Interviewer: A histidine stands out on one helix of this site. Whose is it? Here are the sequences.

Target: MTDTSPANMAPEQLAALLCARLCHDLVSPVSAMGMAFSVLDDEDADSMREDAIELVRENARQAEAKLAFARIAFGAAGSAPGMMETGELKSLAENYFSTLRPDLVWKVTEPGLEKTAARLLLNLCMAAGSAAARGGTVTVEASDDGAGGTRMRLIAEGPRAELKPDFEAALNGQEPEDGFNGRSIQPYYAGLIARSAGGRVTANQGEDRVEFVSLIVPKASLAA

Starting binder: MELYLRFAKHLVRKGKEKGENAYAFYVQIDDELYRLIVYLDEENDKVYVKIIDENGDYVEKLLD

Predicted complex (target, then binder):
Amino acid sequence: MTDTSPANMAPEQLAALLCARLCHDLVSPVSAMGMAFSVLDDEDADSMREDAIELVRENARQAEAKLAFARIAFGAAGSAPGMMETGELKSLAENYFSTLRPDLVWKVTEPGLEKTAARLLLNLCMAAGSAAARGGTVTVEASDDGAGGTRMRLIAEGPRAELKPDFEAALNGQEPEDGFNGRSIQPYYAGLIARSAGGRVTANQGEDRVEFVSLIVPKASLAA
Amino acid sequence: MELYLRFAKHLVRKGKEKGENAYAFYVQIDDELYRLIVYLDEENDKVYVKIIDENGDYVEKLLD
């Protein structure tokens, strides 16, 4: 029997893979705008101009939503420690989910979350959205655990909602069979955030349903 | 998708005059990224799309 610890990813590999994930999310809307502009530059395409302008408008909206979300979800460590308003997190999540098929059901009632918890919550939103990629709902809960920690629970429900083996391995910090890539780096990063904050992410597959649960350990107990 | 394919078909047919008979772009569907290559078969005057997934596997379809 062999039991392996979470993979120790080199910092430059983590950076490259997170960049690959960001590029993965942005290349489609940028590509669509490029095509729309090629149509708009064609003097013989008058009948397509309204559709091309709308394509630019919609894809610019999508790129902005994804980038604003990623600034917090993948954001540089240069952000000072502190709290984030959950109203701001809700707006980021709503705009991000407007680019996806599943509907967001936001049930976070806390007025604020510590920044590490906020970052993890957004990464779990990404994970849950991927689990329900074909549509359905993602329900988001986060609350103070009564002891200074933060408990998070996200439920992805919908047609063929699933926790793929590569995704599950990465979430637990283990290298997937085919290695890490831009897709599997995201659940790896979510798990990494949780572990570095004294907790972990647990995911449970049901019938057309995936549940993500995390508890971040109170900072006072980590400092002790 | 239908709008993207209509635009690409127009562009490859117009590009025929410039010797540019293919147009490539990206589409994200259900959290998966695809690369589409729309091209004109000049010999038969037909436009095709090659749809390539993230593993490099592909299918081809006639756009007419």

Designer: It is H24 of the histidine phosphotransferase ChpT from Hyphobacterium sp., the target of this 64-residue minibinder. All structures and effects on binding here are model predictions, not laboratory measurements. We compare each mutant with the parent, the best binder so far.

Interviewer: What do the binder mutations L3->Y and Y23->W do?

Designer: The model finds this mutant less likely to bind. In helix 1, Y3 keeps leucine's contact with target D51. In strand 1, W23 still meets target M35 and adds S38, while binder Y26 shifts its side-chain contact from target S31 to S28. These contacts don't explain the decline.

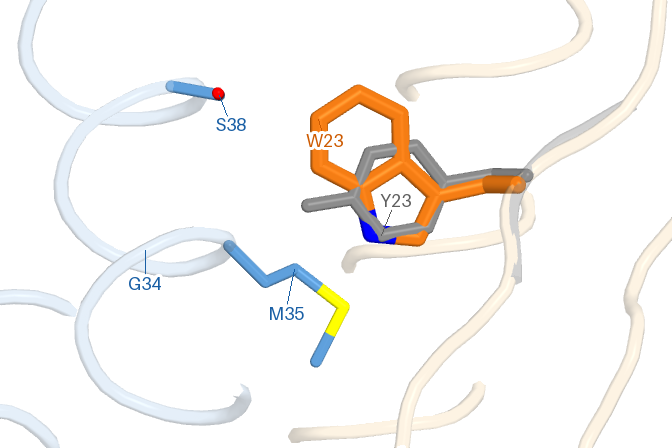
Y23->W near target M35 and S38, with the old side chain gray, the new one orange and target residues blue. Only one of the repeated predictions is pictured each time, with dashes for its possible hydrogen bonds; the discussion ignores those that don't recur across predictions.

Interviewer: And Y26->H with E32->Y?

Designer: The predicted chance of binding hardly moves. H26 keeps target V27 and the backbone hydrogen bond to S31. In strand 2, Y32 hydrogen-bonds to target K164 and leans on R183, both only grazed before. Binder Q28 loses its bond to target K66, so gains and losses may cancel.

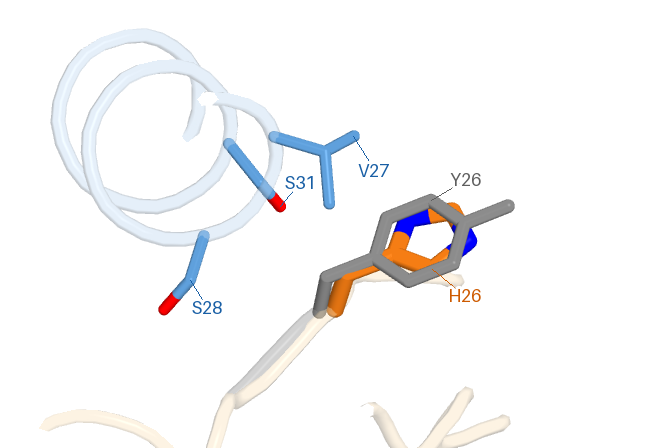
Y26->H beside target V27, S28 and S31.

Interviewer: What about Y4->N and D31->F?

Designer: Binding becomes far less likely, by the model. In helix 1, N4 retains target M35 but loses A32 and L55. In the loop, F31 covers target L100, G129, S130 and A133, but gives up aspartate's hydrogen bonds to S130 and R183. Either loss could matter.

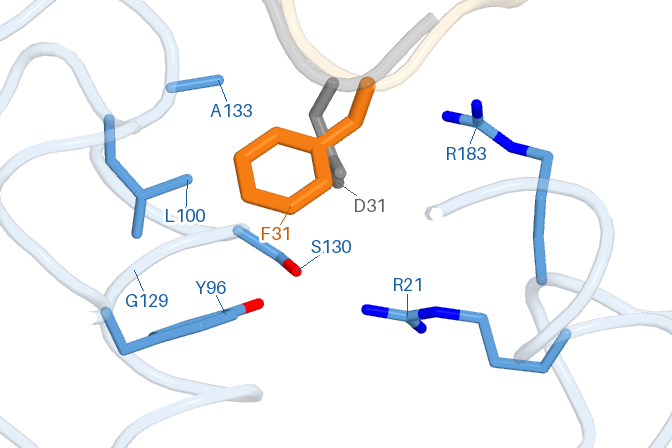
D31->F among target L100, G129, S130 and A133.

Interviewer: Suppose we take L3->T and D31->Q.

Designer: This mutant is more likely to bind, by the model, and becomes the parent. T3 lets go of target D51. Q31 keeps the hydrogen bond to target S130, adds one to the G129 backbone and touches L100 and A133, while binder E32 gains a salt bridge to target R183. Glutamine's reach and polar tip plausibly suit this partly greasy spot, though the mutations share the credit.

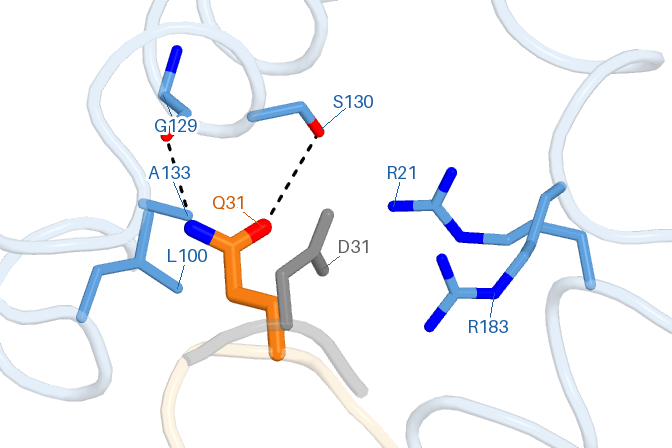
D31->Q near target L100, G129, S130 and A133.

Interviewer: How about A8->D and Y26->F?

Designer: The model makes binding far less likely and cannot place the binder reliably. In the parent, A8 in helix 1 only brushes target M35, and Y26 lies against V27 and S31. A charge near methionine may be costly. The missing hydroxyl is a weaker suspect, since histidine at 26 is tolerated.

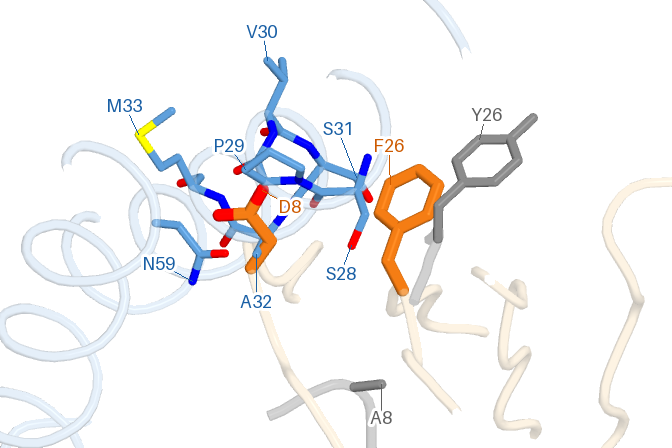
Y26->F and A8->D laid onto the parent's pose, near target S28, S31 and A32.

Interviewer: What happens with F25->H and Q31->M?

Designer: This pair is predicted to be much less likely to bind. H25, in strand 1, keeps target M35 and adds a hydrogen bond to S31, but binder Y23 loses M35. M31 merely skims its surroundings, without glutamine's bonds to target G129 and S130. Together with the phenylalanine mutant, that suggests position 31 needs a polar tip.

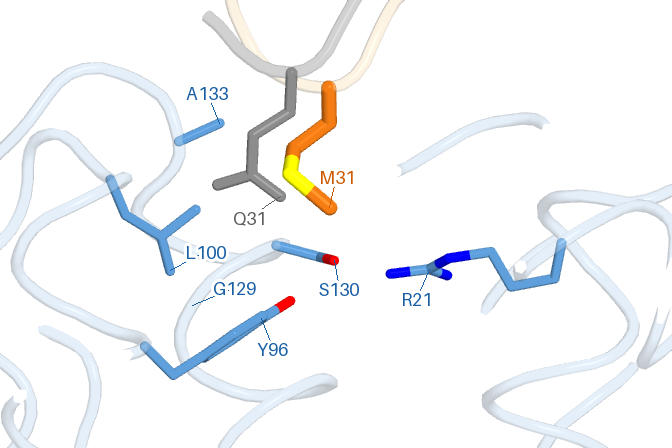
Q31->M near target L100, G129, S130 and A133.

Interviewer: And Y4->Q with Q28->M?

Designer: The modelled likelihood of binding rises, and this is the new parent. Q4 touches target M35 and L55, where the parent's tyrosine touches A32 and L55. In strand 1, M28 keeps the backbone bond to target S28 and trades a hydrogen bond with K66 for contact with H24. A flexible nonpolar chain may suit that ring, though neither mutation appears alone.

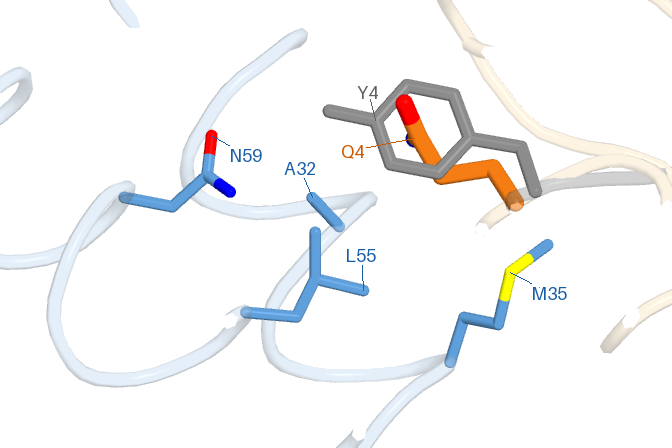
Y4->Q beside target A32, M35 and L55.

Interviewer: What of L11->V and E54->G?

Designer: By the model, binding is far less likely, and no dependable placement emerges. The parent's L11, in helix 1, rests against target S38 and V39, and its loop residue E54 hydrogen-bonds to target H24 and pairs with R183. Valine is shorter and glycine has no side chain, so both anchors may weaken.

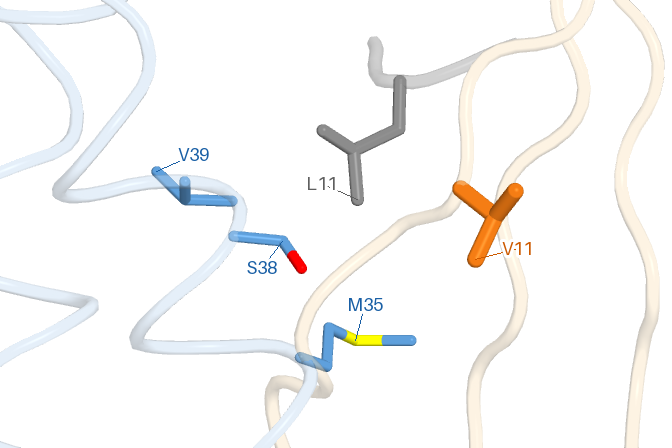
L11->V laid onto the parent's pose, near target M35, S38 and V39.

Interviewer: Where do D30->F and V47->T leave things?

Designer: About as likely to bind, the model says, so the parent stays. F30 replaces the loop's salt bridges to target R101 and R134 with close contact against both. Aromatic rings can lie against arginine, which may compensate. Position 47, in strand 3, makes no lasting target contact either way.

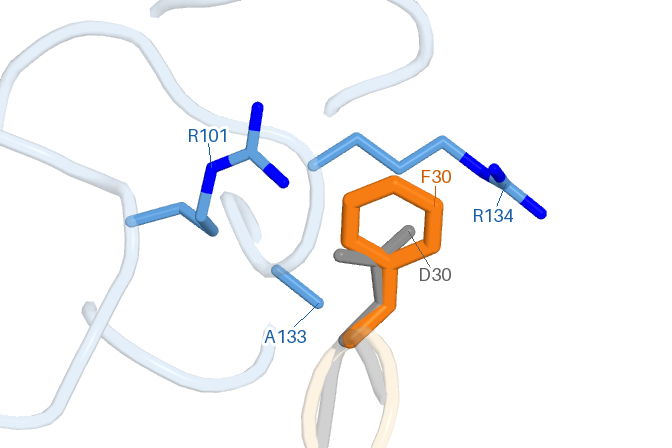
D30->F beside target R101 and R134.

Interviewer: What follows from L11->I and L33->F?

Designer: The predicted chance of binding drops steeply. I11 keeps target S38 but loses V39. F33, in strand 2, touches target H24 and V27 as leucine does, yet binder M28 and E54 both lose H24. The larger ring may disturb its neighbours.

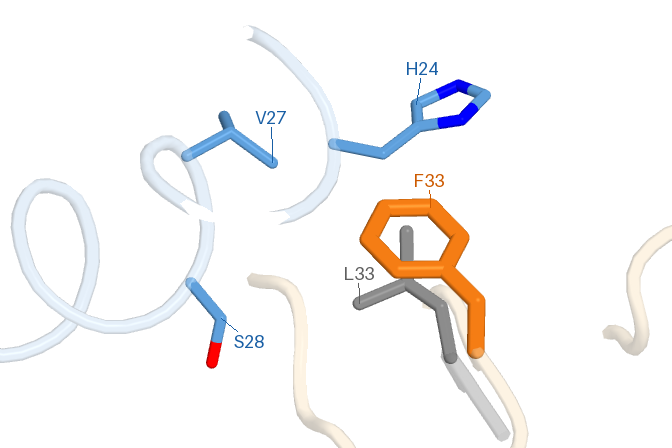
L33->F near target H24 and V27.

Interviewer: And N55->D with L62->N?

Designer: The model sees essentially no change in the likelihood of binding. These binder positions, in a loop and strand 4, make no consistent target contact before or after, which probably explains it.

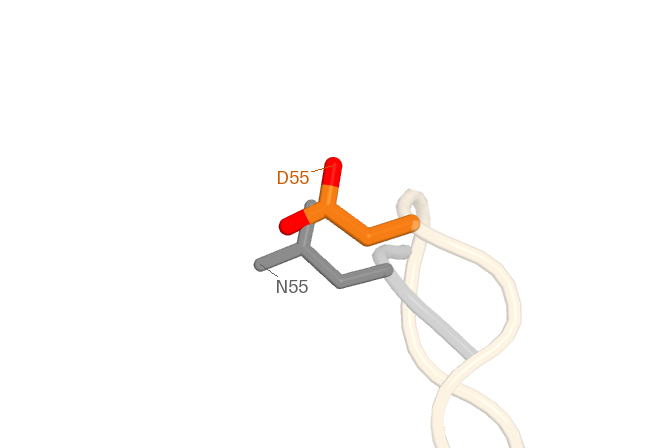
N55->D, with no target residue close enough to be drawn.

Interviewer: How do K14->Y and L33->T fare?

Designer: They leave the binder less likely to bind, by the model. Y14, in helix 1, forfeits lysine's salt bridge to target D44. T33 hydrogen-bonds to target H24 but loses leucine's nonpolar contact with H24 and V27, and the new bond apparently cannot cover the losses.

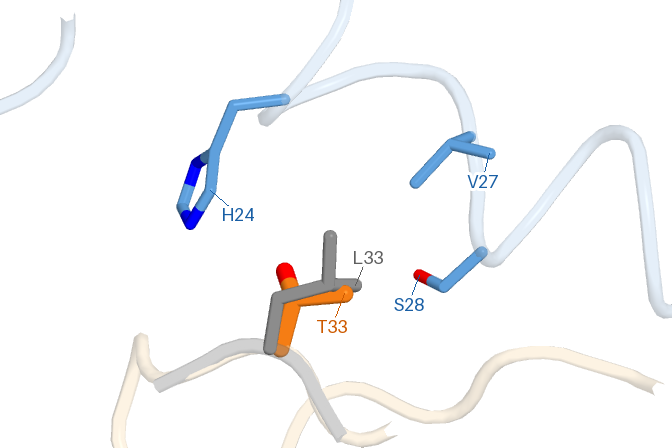
L33->T near target H24 and V27.

Interviewer: What about H10->R and K14->R?

Designer: Binding is predicted to be less likely. In helix 1, R10 turns histidine's hydrogen bond with target D42 into a salt bridge, bonds to the D44 backbone and keeps A45 and M48. R14 pairs with target D42 as well as D44. The contacts look richer and don't explain the result.

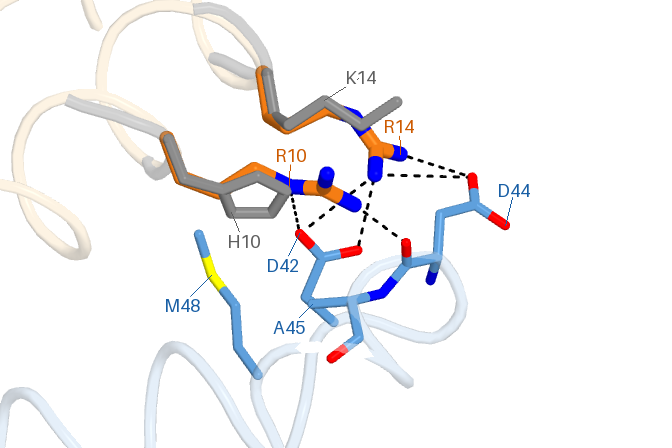
H10->R and K14->R beside target D42, D44, A45 and M48.

Interviewer: And Q4->S with L33->Y?

Designer: This mutant is far less likely to bind, in the model's view. S4 keeps target M35 but loses L55. Y33 still meets target H24 and V27, but binder E54 loses its bond to H24, as with phenylalanine, and binder M28 loses its backbone bond to target S28. Bulk at 33 is again a suspect, as is a short side chain at 4.

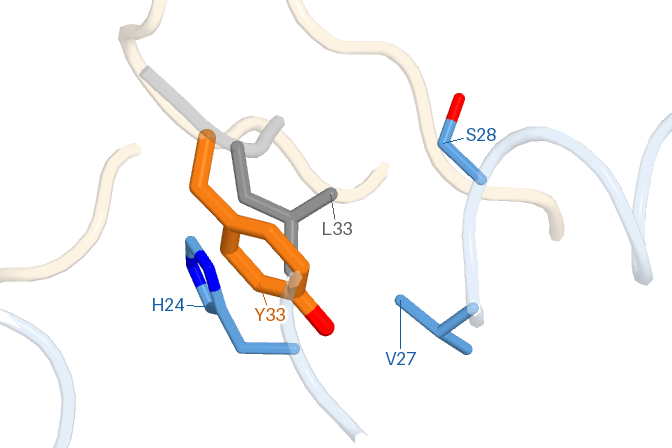
Y33 replacing leucine in L33->Y, near target H24, V27 and S28.

Interviewer: What do H10->L and Y26->L give?

Designer: A lower predicted chance of binding. L10 touches target V39 and M48 but loses A45 and the hydrogen bond to D42. L26 still meets target V27 and S31, without the backbone bond to S31. Those missing bonds may be the cost.

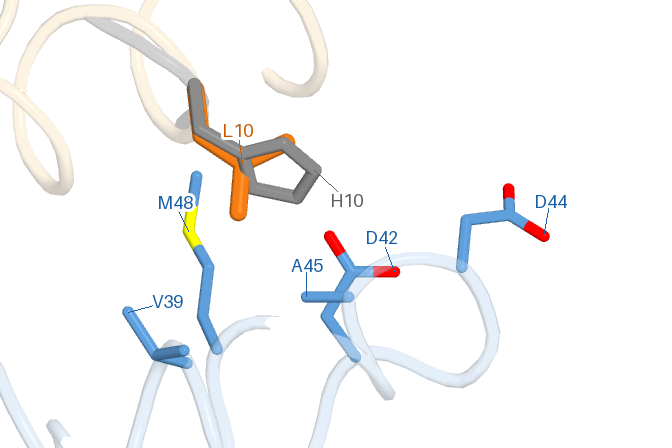
H10->L near target V39, D42 and M48.

Interviewer: Which design comes out best?

Designer: The one carrying L3->T, Y4->Q, Q28->M and D31->Q. By the model, it is far more likely to bind than the starting binder, and its interface is confidently predicted.

Final binder: METQLRFAKHLVRKGKEKGENAYAFYVMIDQELYRLIVYLDEENDKVYVKIIDENGDYVEKLLD

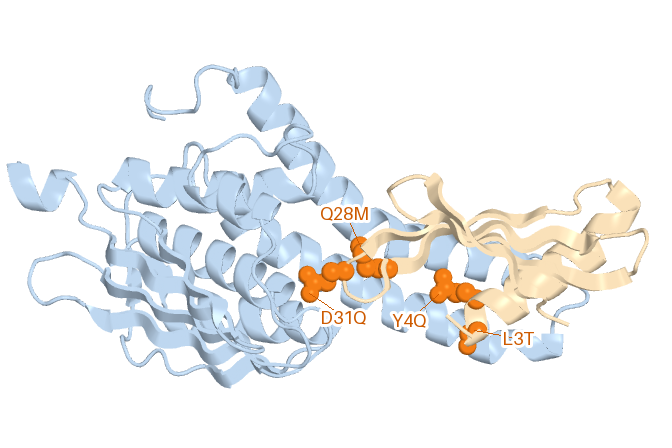
The whole final complex, with the target pale blue, the binder pale orange and side chains that differ from the start as orange spheres.

Interviewer: So what does this target want from a binder?

Designer: The predictions favor nonpolar cover around target M35 and V39, supplied by binder F7, L11, Y23 and F25, with position 4 long enough to reach target L55. Binder R6, H10 and K14 meet the target's acidic D51, D42 and D44, and binder Y26 and M28 make backbone bonds to target S31 and S28.

Around target H24, they favor binder M28 and L33, with E54 bridging to target R183. Binder position 31 appears to want glutamine's polar tip for target G129 and S130, while position 30 accepts an acid or an aromatic ring.

Since mutations come in pairs, the cautions are inferences. The predictions lean against nonpolar residues at binder position 31, aromatics or threonine at 33, valine or isoleucine at 11, short side chains at 4, aspartate at 8, glycine at 54, and paired arginines at 10 and 14.